Client: How does a small protein grip a surface where exposed aromatic rings and methionines lie among charged side chains? My target is the molybdopterin synthase catalytic subunit from Pseudomonadota.

Target: MTAVDRIEVCETPLDVAAEYTALQGNSGDGACALFVGSVRDFNAGSDVCGLALEHYPGMTEKSLQRIINDARDRWSLGRVTIVHRVGPMQINDEIVFVGVTSPHRQAAFAACQYIMDRLKTEAPFWKREAVADKSGNPSERWVEARASDAAEMEKWSAG

Starting minibinder: QNIDDFPYYPQAIIYKKGDPDSFIFGNLKKTKNGYKFYYFDLKKDKYIEYKPFKEDDYVVIGPPPQ

Predicted starting complex, target first:
């Protein structure tokens, strides 16, 4: 089993088939678990017309690497790939690919889920929504982290 | 409540001065005595306070400007 980590943060569309093919090898890995996340219809309302992600280059990749390292401390893993898109995106665009191989299917599934759960909360991706203005021109606002994160933090920080 | 009344937002990266590898991503909460920092602990399934945080000892990086 050869441990290989691949991390890429990019503004170009993901090539999921190519990433899956790159996970394949002649190692002793009998299992491969994949997750692909895509932009969904927006919950914030009908005037949202797009999504953009910003990140902090360098620290983003280090955060993803720490998550992979922690997964490897918990499970026996072969190849691990995280490719994450940033910049402007539309509904149905693919945002993230996580692929994990292992000799054991339970480990592959568990690590794939663990990596996704951690990256959604720990990786420094800031979300902006594009909203049509009065003239129909898009604008971007910082939206998602304000309402839901505020309520969740108030719940746990309440004296 | 207005989100401006709870300025533990926006999300931010913090790291100890002189040690950028100590970085963590989470949420700031403004209190009467300054800011507190919270991150999501997956094992506990909740946000917890990062108690070592002190504004004078940490670099804080907020979201990119719009």
């Amino acid at each position: 089993m050869t441990a290989v980590d691949r991390i890429e943060v990019c503004e170009t569309p993901l090539d999921v088939a190519a990433e899956y093919t790159a996970l394949q090898g002649n190692s002793g890995d009998g299992a491969c678990a994949l997750f692909v996340g895509s932009v969904r219809d927006f919950n914030a309302g009908s005037d949202v017309c797009g999504l953009a992600l910003e990140h902090y280059p360098g620290m983003t990749e280090k955060s993803l690497q720490r998550i992979i390292n922690d997964a490897r401390d918990r499970w026996s893993l072969g190849r691990v790939t995280i490719v994450h898109r940033v910049g402007p995106m539309q509904i149905n665009d693919e945002i993230v690919f996580v692929g994990v191989t292992s000799p054991h299917r339970q480990a592959a599934f568990a690590a794939c889920q663990y990596i996704m759960d951690r990256l959604k909360t720990e990786a420094p991706f800031w979300k902006r929504e594009a909203v049509a203005d009065k003239s129909g021109n898009p604008s971007e606002r910082w939206v998602e982290a304000r309402a839901s994160d505020a309520a969740e933090m108030e719940k746990w920080s309440a004296g | 409540q207005n989100i401006d009344d709870f300025p533990y937002y926006p999300q931010a990266i913090i790291y100890k001065k002189g040690d950028p590898d100590s970085f963590i991503f989470g949420n700031l909460k403004k209190t009467k005595n300054g800011y507190k920092f919270y991150y999501f602990d997956l094992k506990k399934d909740k946000y917890i306070e990062y108690k070592p945080f002190k504004e004078d000892d940490y670099v804080v990086i907020g979201p990119p400007p719009q």

Consultant: It has to cover the greasy patches while leaving the charges water or a partner. Initially, binder Ile13 and Phe25 lie against target Pro124 and Trp126, binder Phe23 meets the helix carrying target Met59, and binder Asp21 pairs with target Lys62. All structures and outcomes here are computed, not measured.

Client: What does Ile3Arg do to the binder?

Consultant: It ranks far lower than the start. This loop isoleucine only grazes target Ala150, and the arginine variant has no reliable pose, so contacts don't explain the drop.

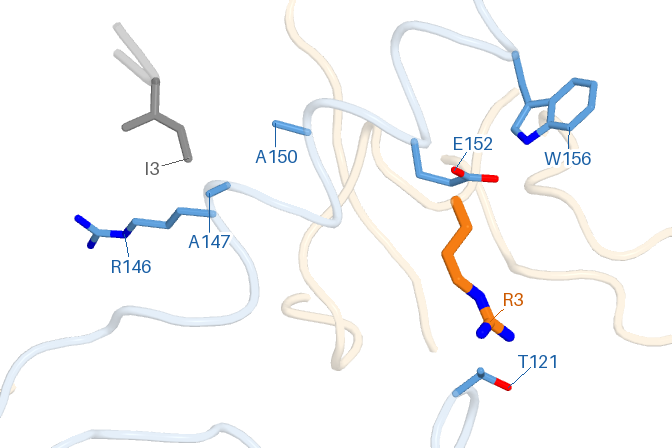
Ile3Arg overlaid on the earlier pose near target Ala150, with the old side chain gray, the new one orange and target residues blue. Throughout, dashed lines are the polar contacts of just the one model drawn; some don't hold up in repeat predictions, and the text doesn't count them.

Client: And Tyr9Lys, in the first strand?

Consultant: It is predicted to bind far more tightly and becomes the best design so far. Tyrosine skims target Glu144 and Ala145; lysine skims target Arg146. The pose shifts, but such faint contacts leave the gain unexplained.

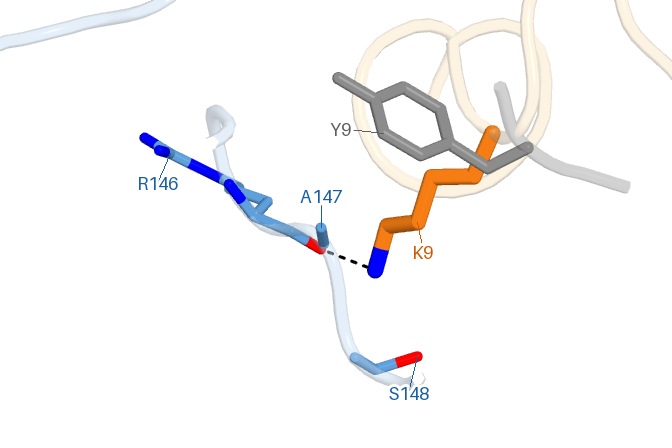
Tyr9Lys beside target Arg146, Ala147 and Ser148.

Client: What about adding Leu28Ile/Pro65Lys?

Consultant: That is expected to hurt badly. Leu28, in the second strand, rests on target Trp156, a contact isoleucine loses, while loop Lys65 only brushes target Arg128. Leucine's shape may matter, though neither mutation is isolated.

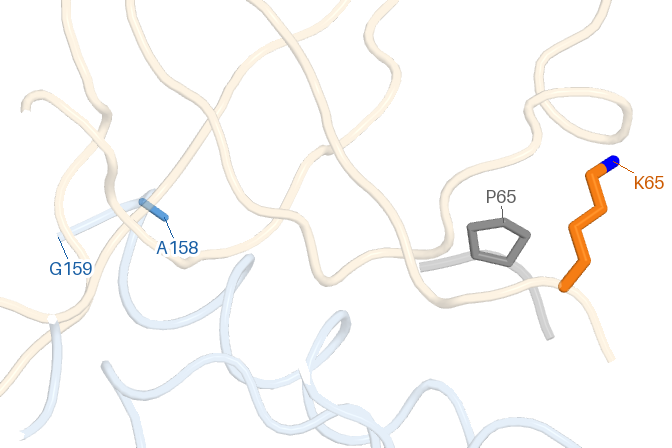
Pro65Lys with target Ala158 and Gly159.

Client: How does Phe23Tyr/Tyr35Phe/Leu42Tyr fare?

Consultant: It ranks far lower, with no dependable pose. Beforehand, Phe23 covers target Met59, Leu42 meets target Asp117 and Arg118, and Tyr35 hydrogen-bonds to target Glu152 and Lys155. Phenylalanine lacks tyrosine's hydrogen-bonding hydroxyl, but any of the three could be responsible.

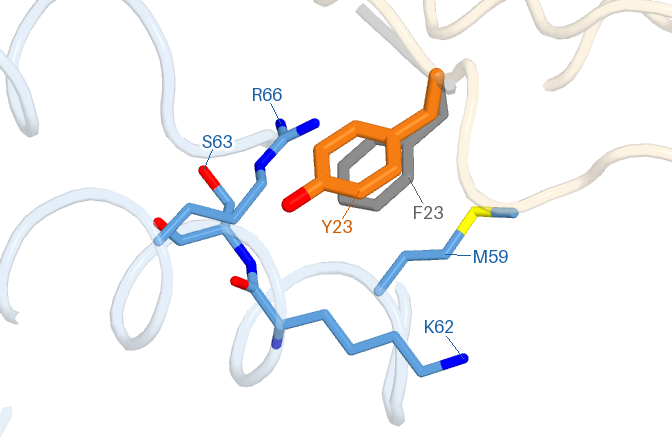
Phe23Tyr overlaid on the earlier pose, with target Met59, Lys62, Ser63 and Arg66.

Client: And Pro10Ala alone?

Consultant: It is predicted to be very damaging. The first-strand proline sits against target Trp156, and the alanine variant cannot be placed confidently. Alanine may offer too little nonpolar surface.

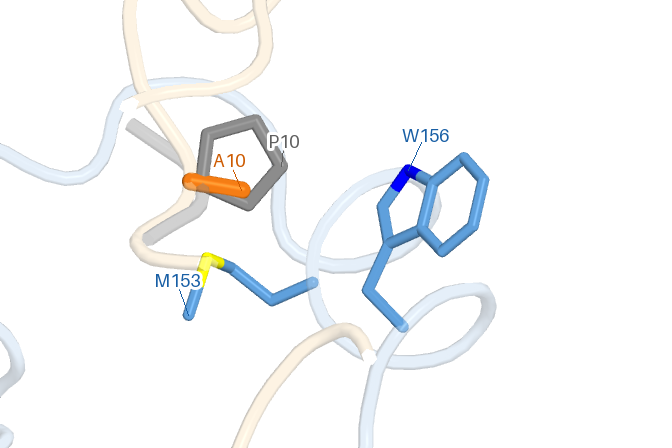
Pro10Ala overlaid on the earlier pose near target Met153 and Trp156.

Client: What happens with Lys9Val/Leu42His?

Consultant: The pair ranks higher and is carried forward. Val9 makes no lasting contact. In its loop, Leu42 simply leans on target Asp117 and Arg118; histidine keeps the arginine contact and hydrogen-bonds to target Thr121 and Glu122. A polar ring plausibly suits that polar patch. However, the shifted binder also gains backbone hydrogen bonds to target Tyr56, and neither mutation can take sole credit.

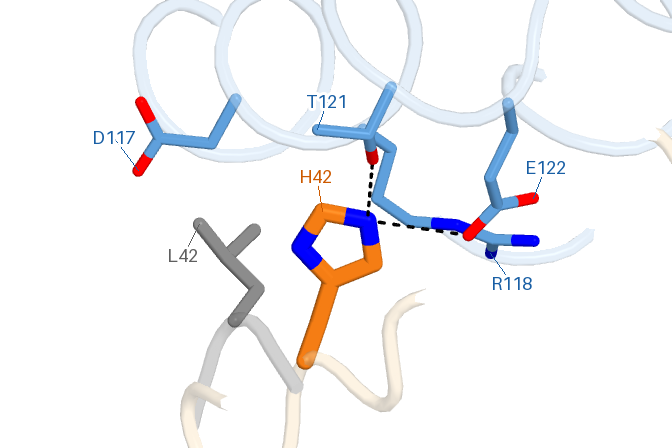
Leu42His among target Asp117, Arg118, Thr121 and Glu122.

Client: From there, Ala12Ile/Phe25Ser?

Consultant: It is predicted to bind far more weakly, in a different pose. Phe25, in the second strand, spans target Glu122, Ala123, Pro124 and Trp126. Serine reaches only the glutamate, hydrogen-bonding to its backbone, probably a poor exchange for the ring. Binder position 12 has little contact either way.

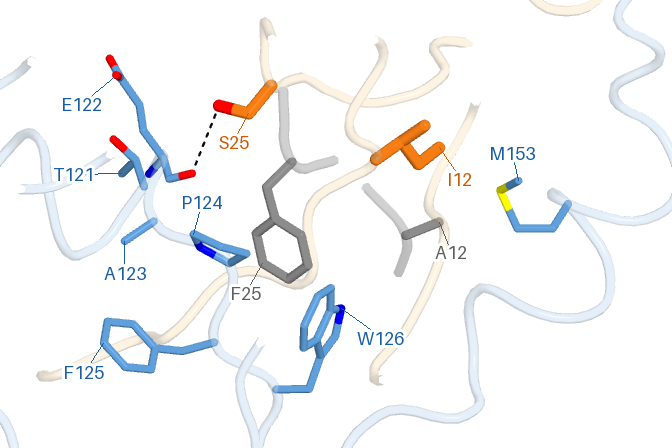
Ala12Ile/Phe25Ser with target Glu122, Pro124 and Trp126.

Client: How about Ala12Met/Asn27Gln/Ile61Leu?

Consultant: This round ranks lower. Neither Met12 nor Gln27 engages the target steadily. In the fifth strand, Ile61 touches target Tyr56 and Met59, whereas leucine here keeps only the tyrosine. The contacts don't single out a cause.

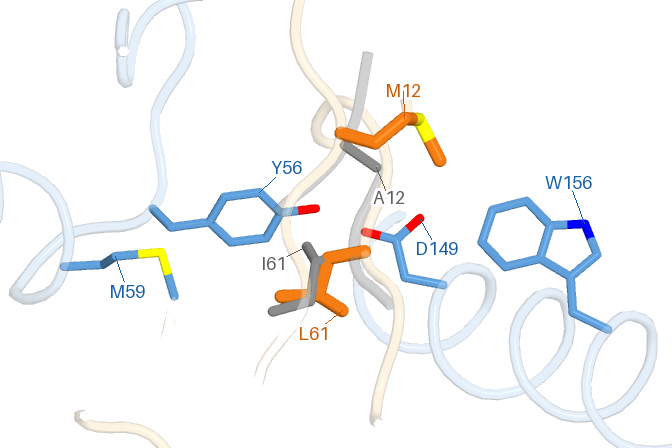
Ala12Met/Ile61Leu with target Tyr56, Met59, Asp149 and Trp156.

Client: And Lys29Gln, in the second strand?

Consultant: It is predicted to be tolerated, ranking about level, and isn't kept. Lysine has no steady partner and glutamine merely brushes target Lys155, Trp156 and Ser157, suggesting a peripheral position.

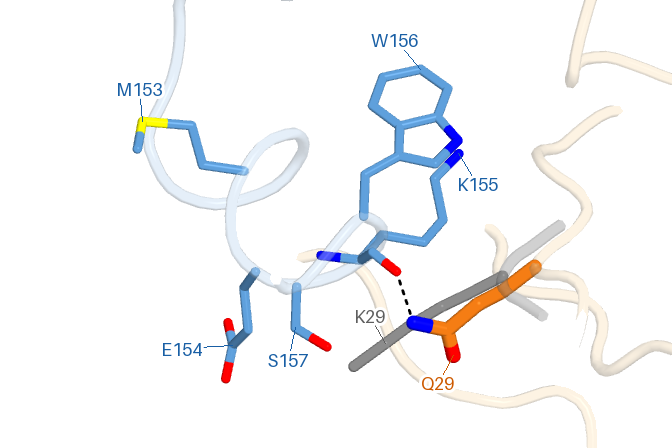
Lys29Gln near target Lys155, Trp156 and Ser157.

Client: What does Pro7Leu/Phe25Ser do?

Consultant: It is expected to hurt greatly. Binder loop position 7 has no stable contact before or after, and Ser25 again trades broad packing for a hydrogen bond to the backbone of target Glu122. Two large drops sharing Phe25Ser point toward the missing ring.

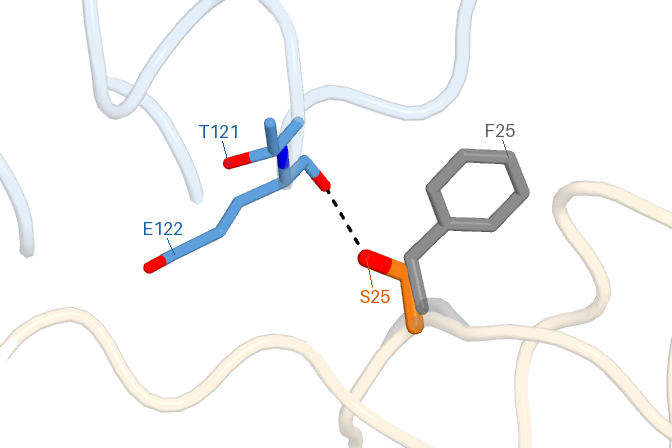
Phe25Ser beside target Thr121 and Glu122.

Client: And Pro10Met/Tyr38Phe/Ile61Leu?

Consultant: That is predicted to be advantageous, giving a new best design so far. Pro10 by now only skims target Asp149, whereas the longer, flexible methionine reaches target Met153 and Trp156. Binder position 38 stays without a steady contact, and Leu61 retains isoleucine's partners, target Tyr56 and Met59. As the pose shifts, binder Glu55 gains a salt bridge to target Lys155. Methionine's nonpolar packing is a plausible cause, though the three mutations arrive together.

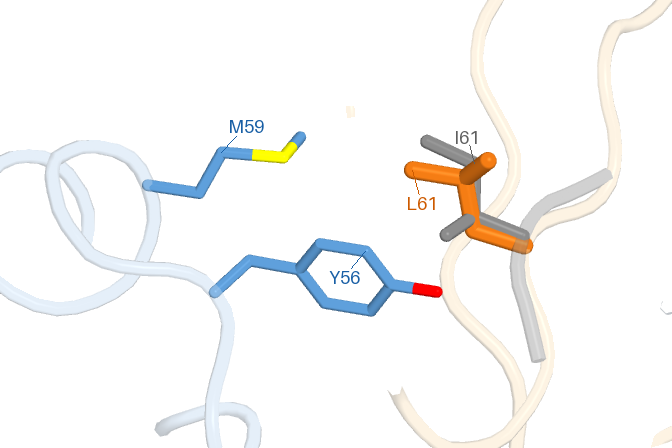
Ile61Leu against target Tyr56 and Met59.

Client: Building on that, Gln11Met/Phe25Ala/Tyr35Trp?

Consultant: It ranks lower. Met11 keeps the backbone hydrogen bond to target Trp126 and adds packing around it. But Ala25 hardly reaches the patch phenylalanine covers, and Trp35, in the third strand, loses tyrosine's contacts with target Glu152, Lys155 and Trp156. Those losses seem to outweigh the gain.

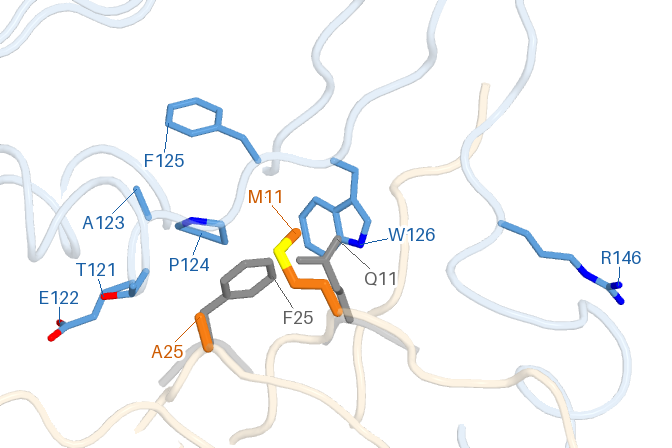
Gln11Met/Phe25Ala with target Glu122, Pro124, Phe125 and Trp126.

Client: What about Glu55Tyr?

Consultant: It ranks about the same, so glutamate stays. Tyrosine gives up this loop's salt bridge to target Lys155 and its contact with target Trp156, so both appear dispensable. Exposed salt bridges often add little, because water competes for the charges.

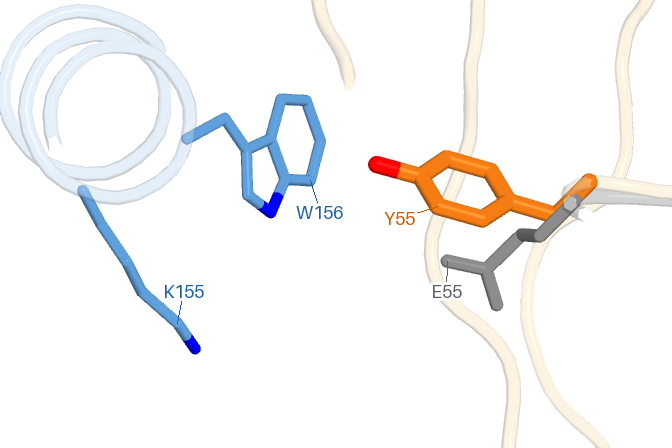
Glu55Tyr near target Lys155 and Trp156.

Client: And Met10Pro/Leu28Ser?

Consultant: The pair is predicted to be severely damaging, leaving no trustworthy pose. Met10 and Leu28 both lie against target Trp156, so shortening one and making the other polar probably uncovers that ring.

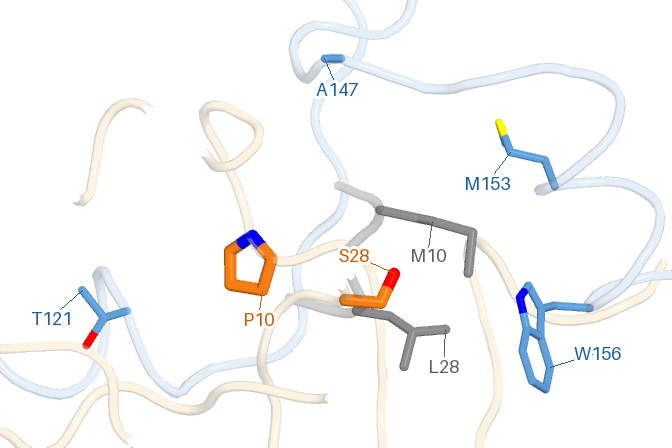
Met10Pro/Leu28Ser overlaid on the earlier pose, with target Met153 and Trp156.

Client: How does Phe23Trp/Phe40Asp/His42Phe come out?

Consultant: It is predicted to bind much more weakly. Trp23 keeps target Met59 but loses target Lys62 and Arg66. Asp40, in the third strand, scarcely meets target Thr121, where phenylalanine rests. Phe42 packs broadly but cannot form histidine's hydrogen bonds. Each loss could contribute.

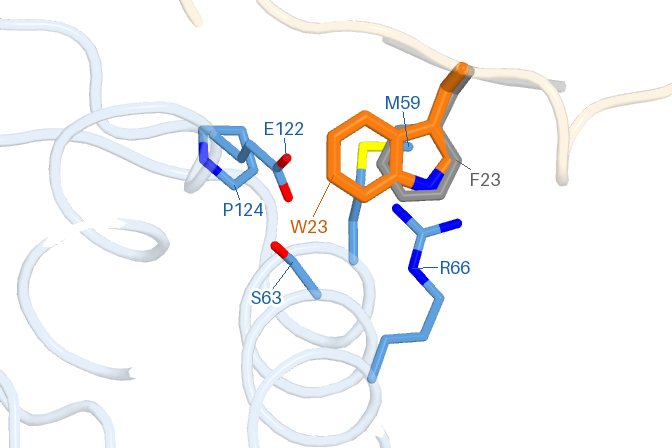
Phe23Trp with target Met59, Ser63, Arg66 and Pro124.

Client: And Asp21Tyr/Phe23Glu, within one loop?

Consultant: It is expected to hurt. Tyr21 loses the salt bridge to target Lys62. Glu23 pairs with target Lys62 and Arg66 but leaves target Met59 and Ser63. Matching the helix's charges apparently doesn't replace covering its nonpolar surface.

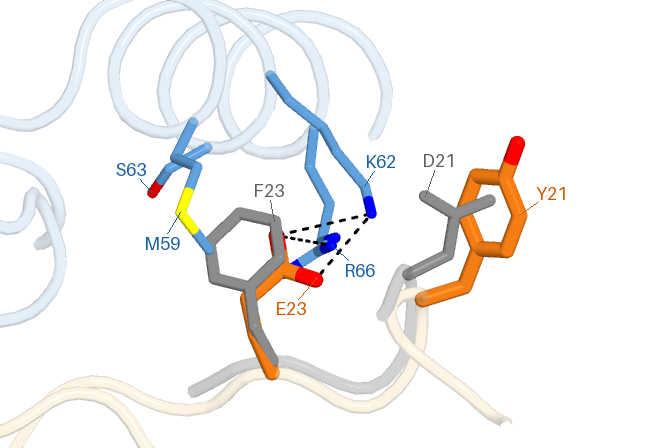
Asp21Tyr/Phe23Glu beside target Met59, Lys62, Ser63 and Arg66.

Client: What does Phe25Met/Tyr47Trp give?

Consultant: It ranks lower. Met25 keeps most of phenylalanine's partners but loses target Ala123. In the fourth strand, Tyr47 only grazes target Thr121, while tryptophan settles on target Glu152 and Trp156. A flat ring may fit binder position 25 better, though the tryptophan could also carry a cost.

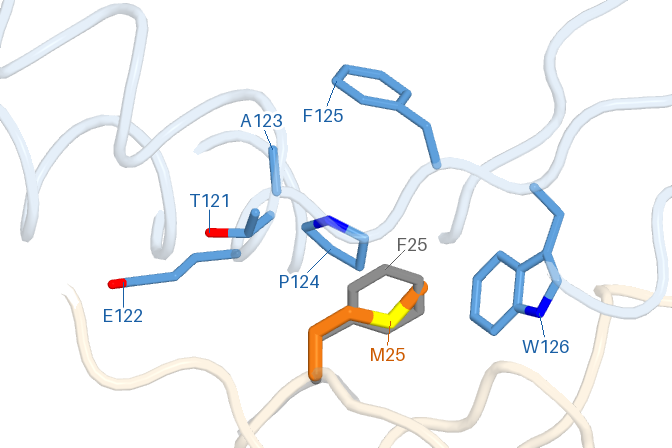
Phe25Met with target Glu122, Ala123, Pro124 and Trp126.

Client: And Gln11Trp/Tyr35Ile/Pro64His?

Consultant: This round is predicted to be highly damaging. Trp11 preserves the backbone bond to target Trp126, but Ile35 loses tyrosine's hydrogen bond and packing. Loop Pro64 nestles among target Glu54, His55, Tyr56 and Trp126; histidine retains only the tyrosine. Binder Met10 also loses its contacts as the pose shifts, so the harm may be spread out.

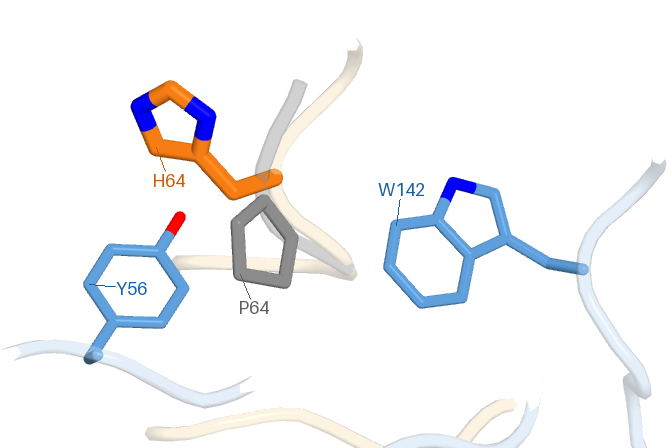
Pro64His near target Tyr56 and Trp142.

Client: Which design is best overall?

Consultant: The one carrying Tyr9Val/Pro10Met/Tyr38Phe/Leu42His/Ile61Leu. It ranks far higher than the start, with a confidently predicted interface.

Final sequence: QNIDDFPYVMQAIIYKKGDPDSFIFGNLKKTKNGYKFFYFDHKKDKYIEYKPFKEDDYVVLGPPPQ

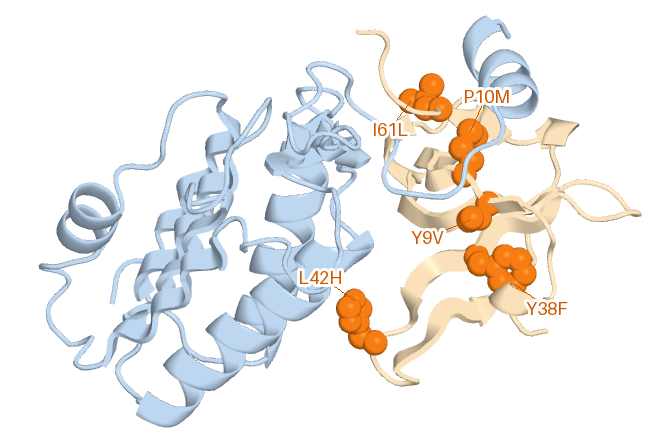
The whole final complex, with the target pale blue, the binder pale orange and side chains that differ from the start as orange spheres.

Client: So what does this target want from a binder?

Consultant: The predictions favor nonpolar cover on three patches: binder Phe25 over target Pro124 and Trp126, binder Phe23 over target Met59, and binder Met10 and Leu28 against target Trp156. Around these, they favor side chains that both pack and hydrogen-bond, with binder His42 at target Thr121 and Glu122, and binder Tyr35 at target Glu152. The best design also keeps Phe40 on target Thr121, Pro64 by target Tyr56, and Gln11's backbone bond to target Trp126.

They disfavor shrinking those nonpolar side chains or trading them for polar or charged ones, and extra bulk is no dependable remedy. Most of this is inferred from combined mutations. Binder positions 29 and 55 look forgiving, but slight contact doesn't guarantee freedom: the predictions strongly disfavor arginine at position 3 and strongly prefer lysine to tyrosine at position 9.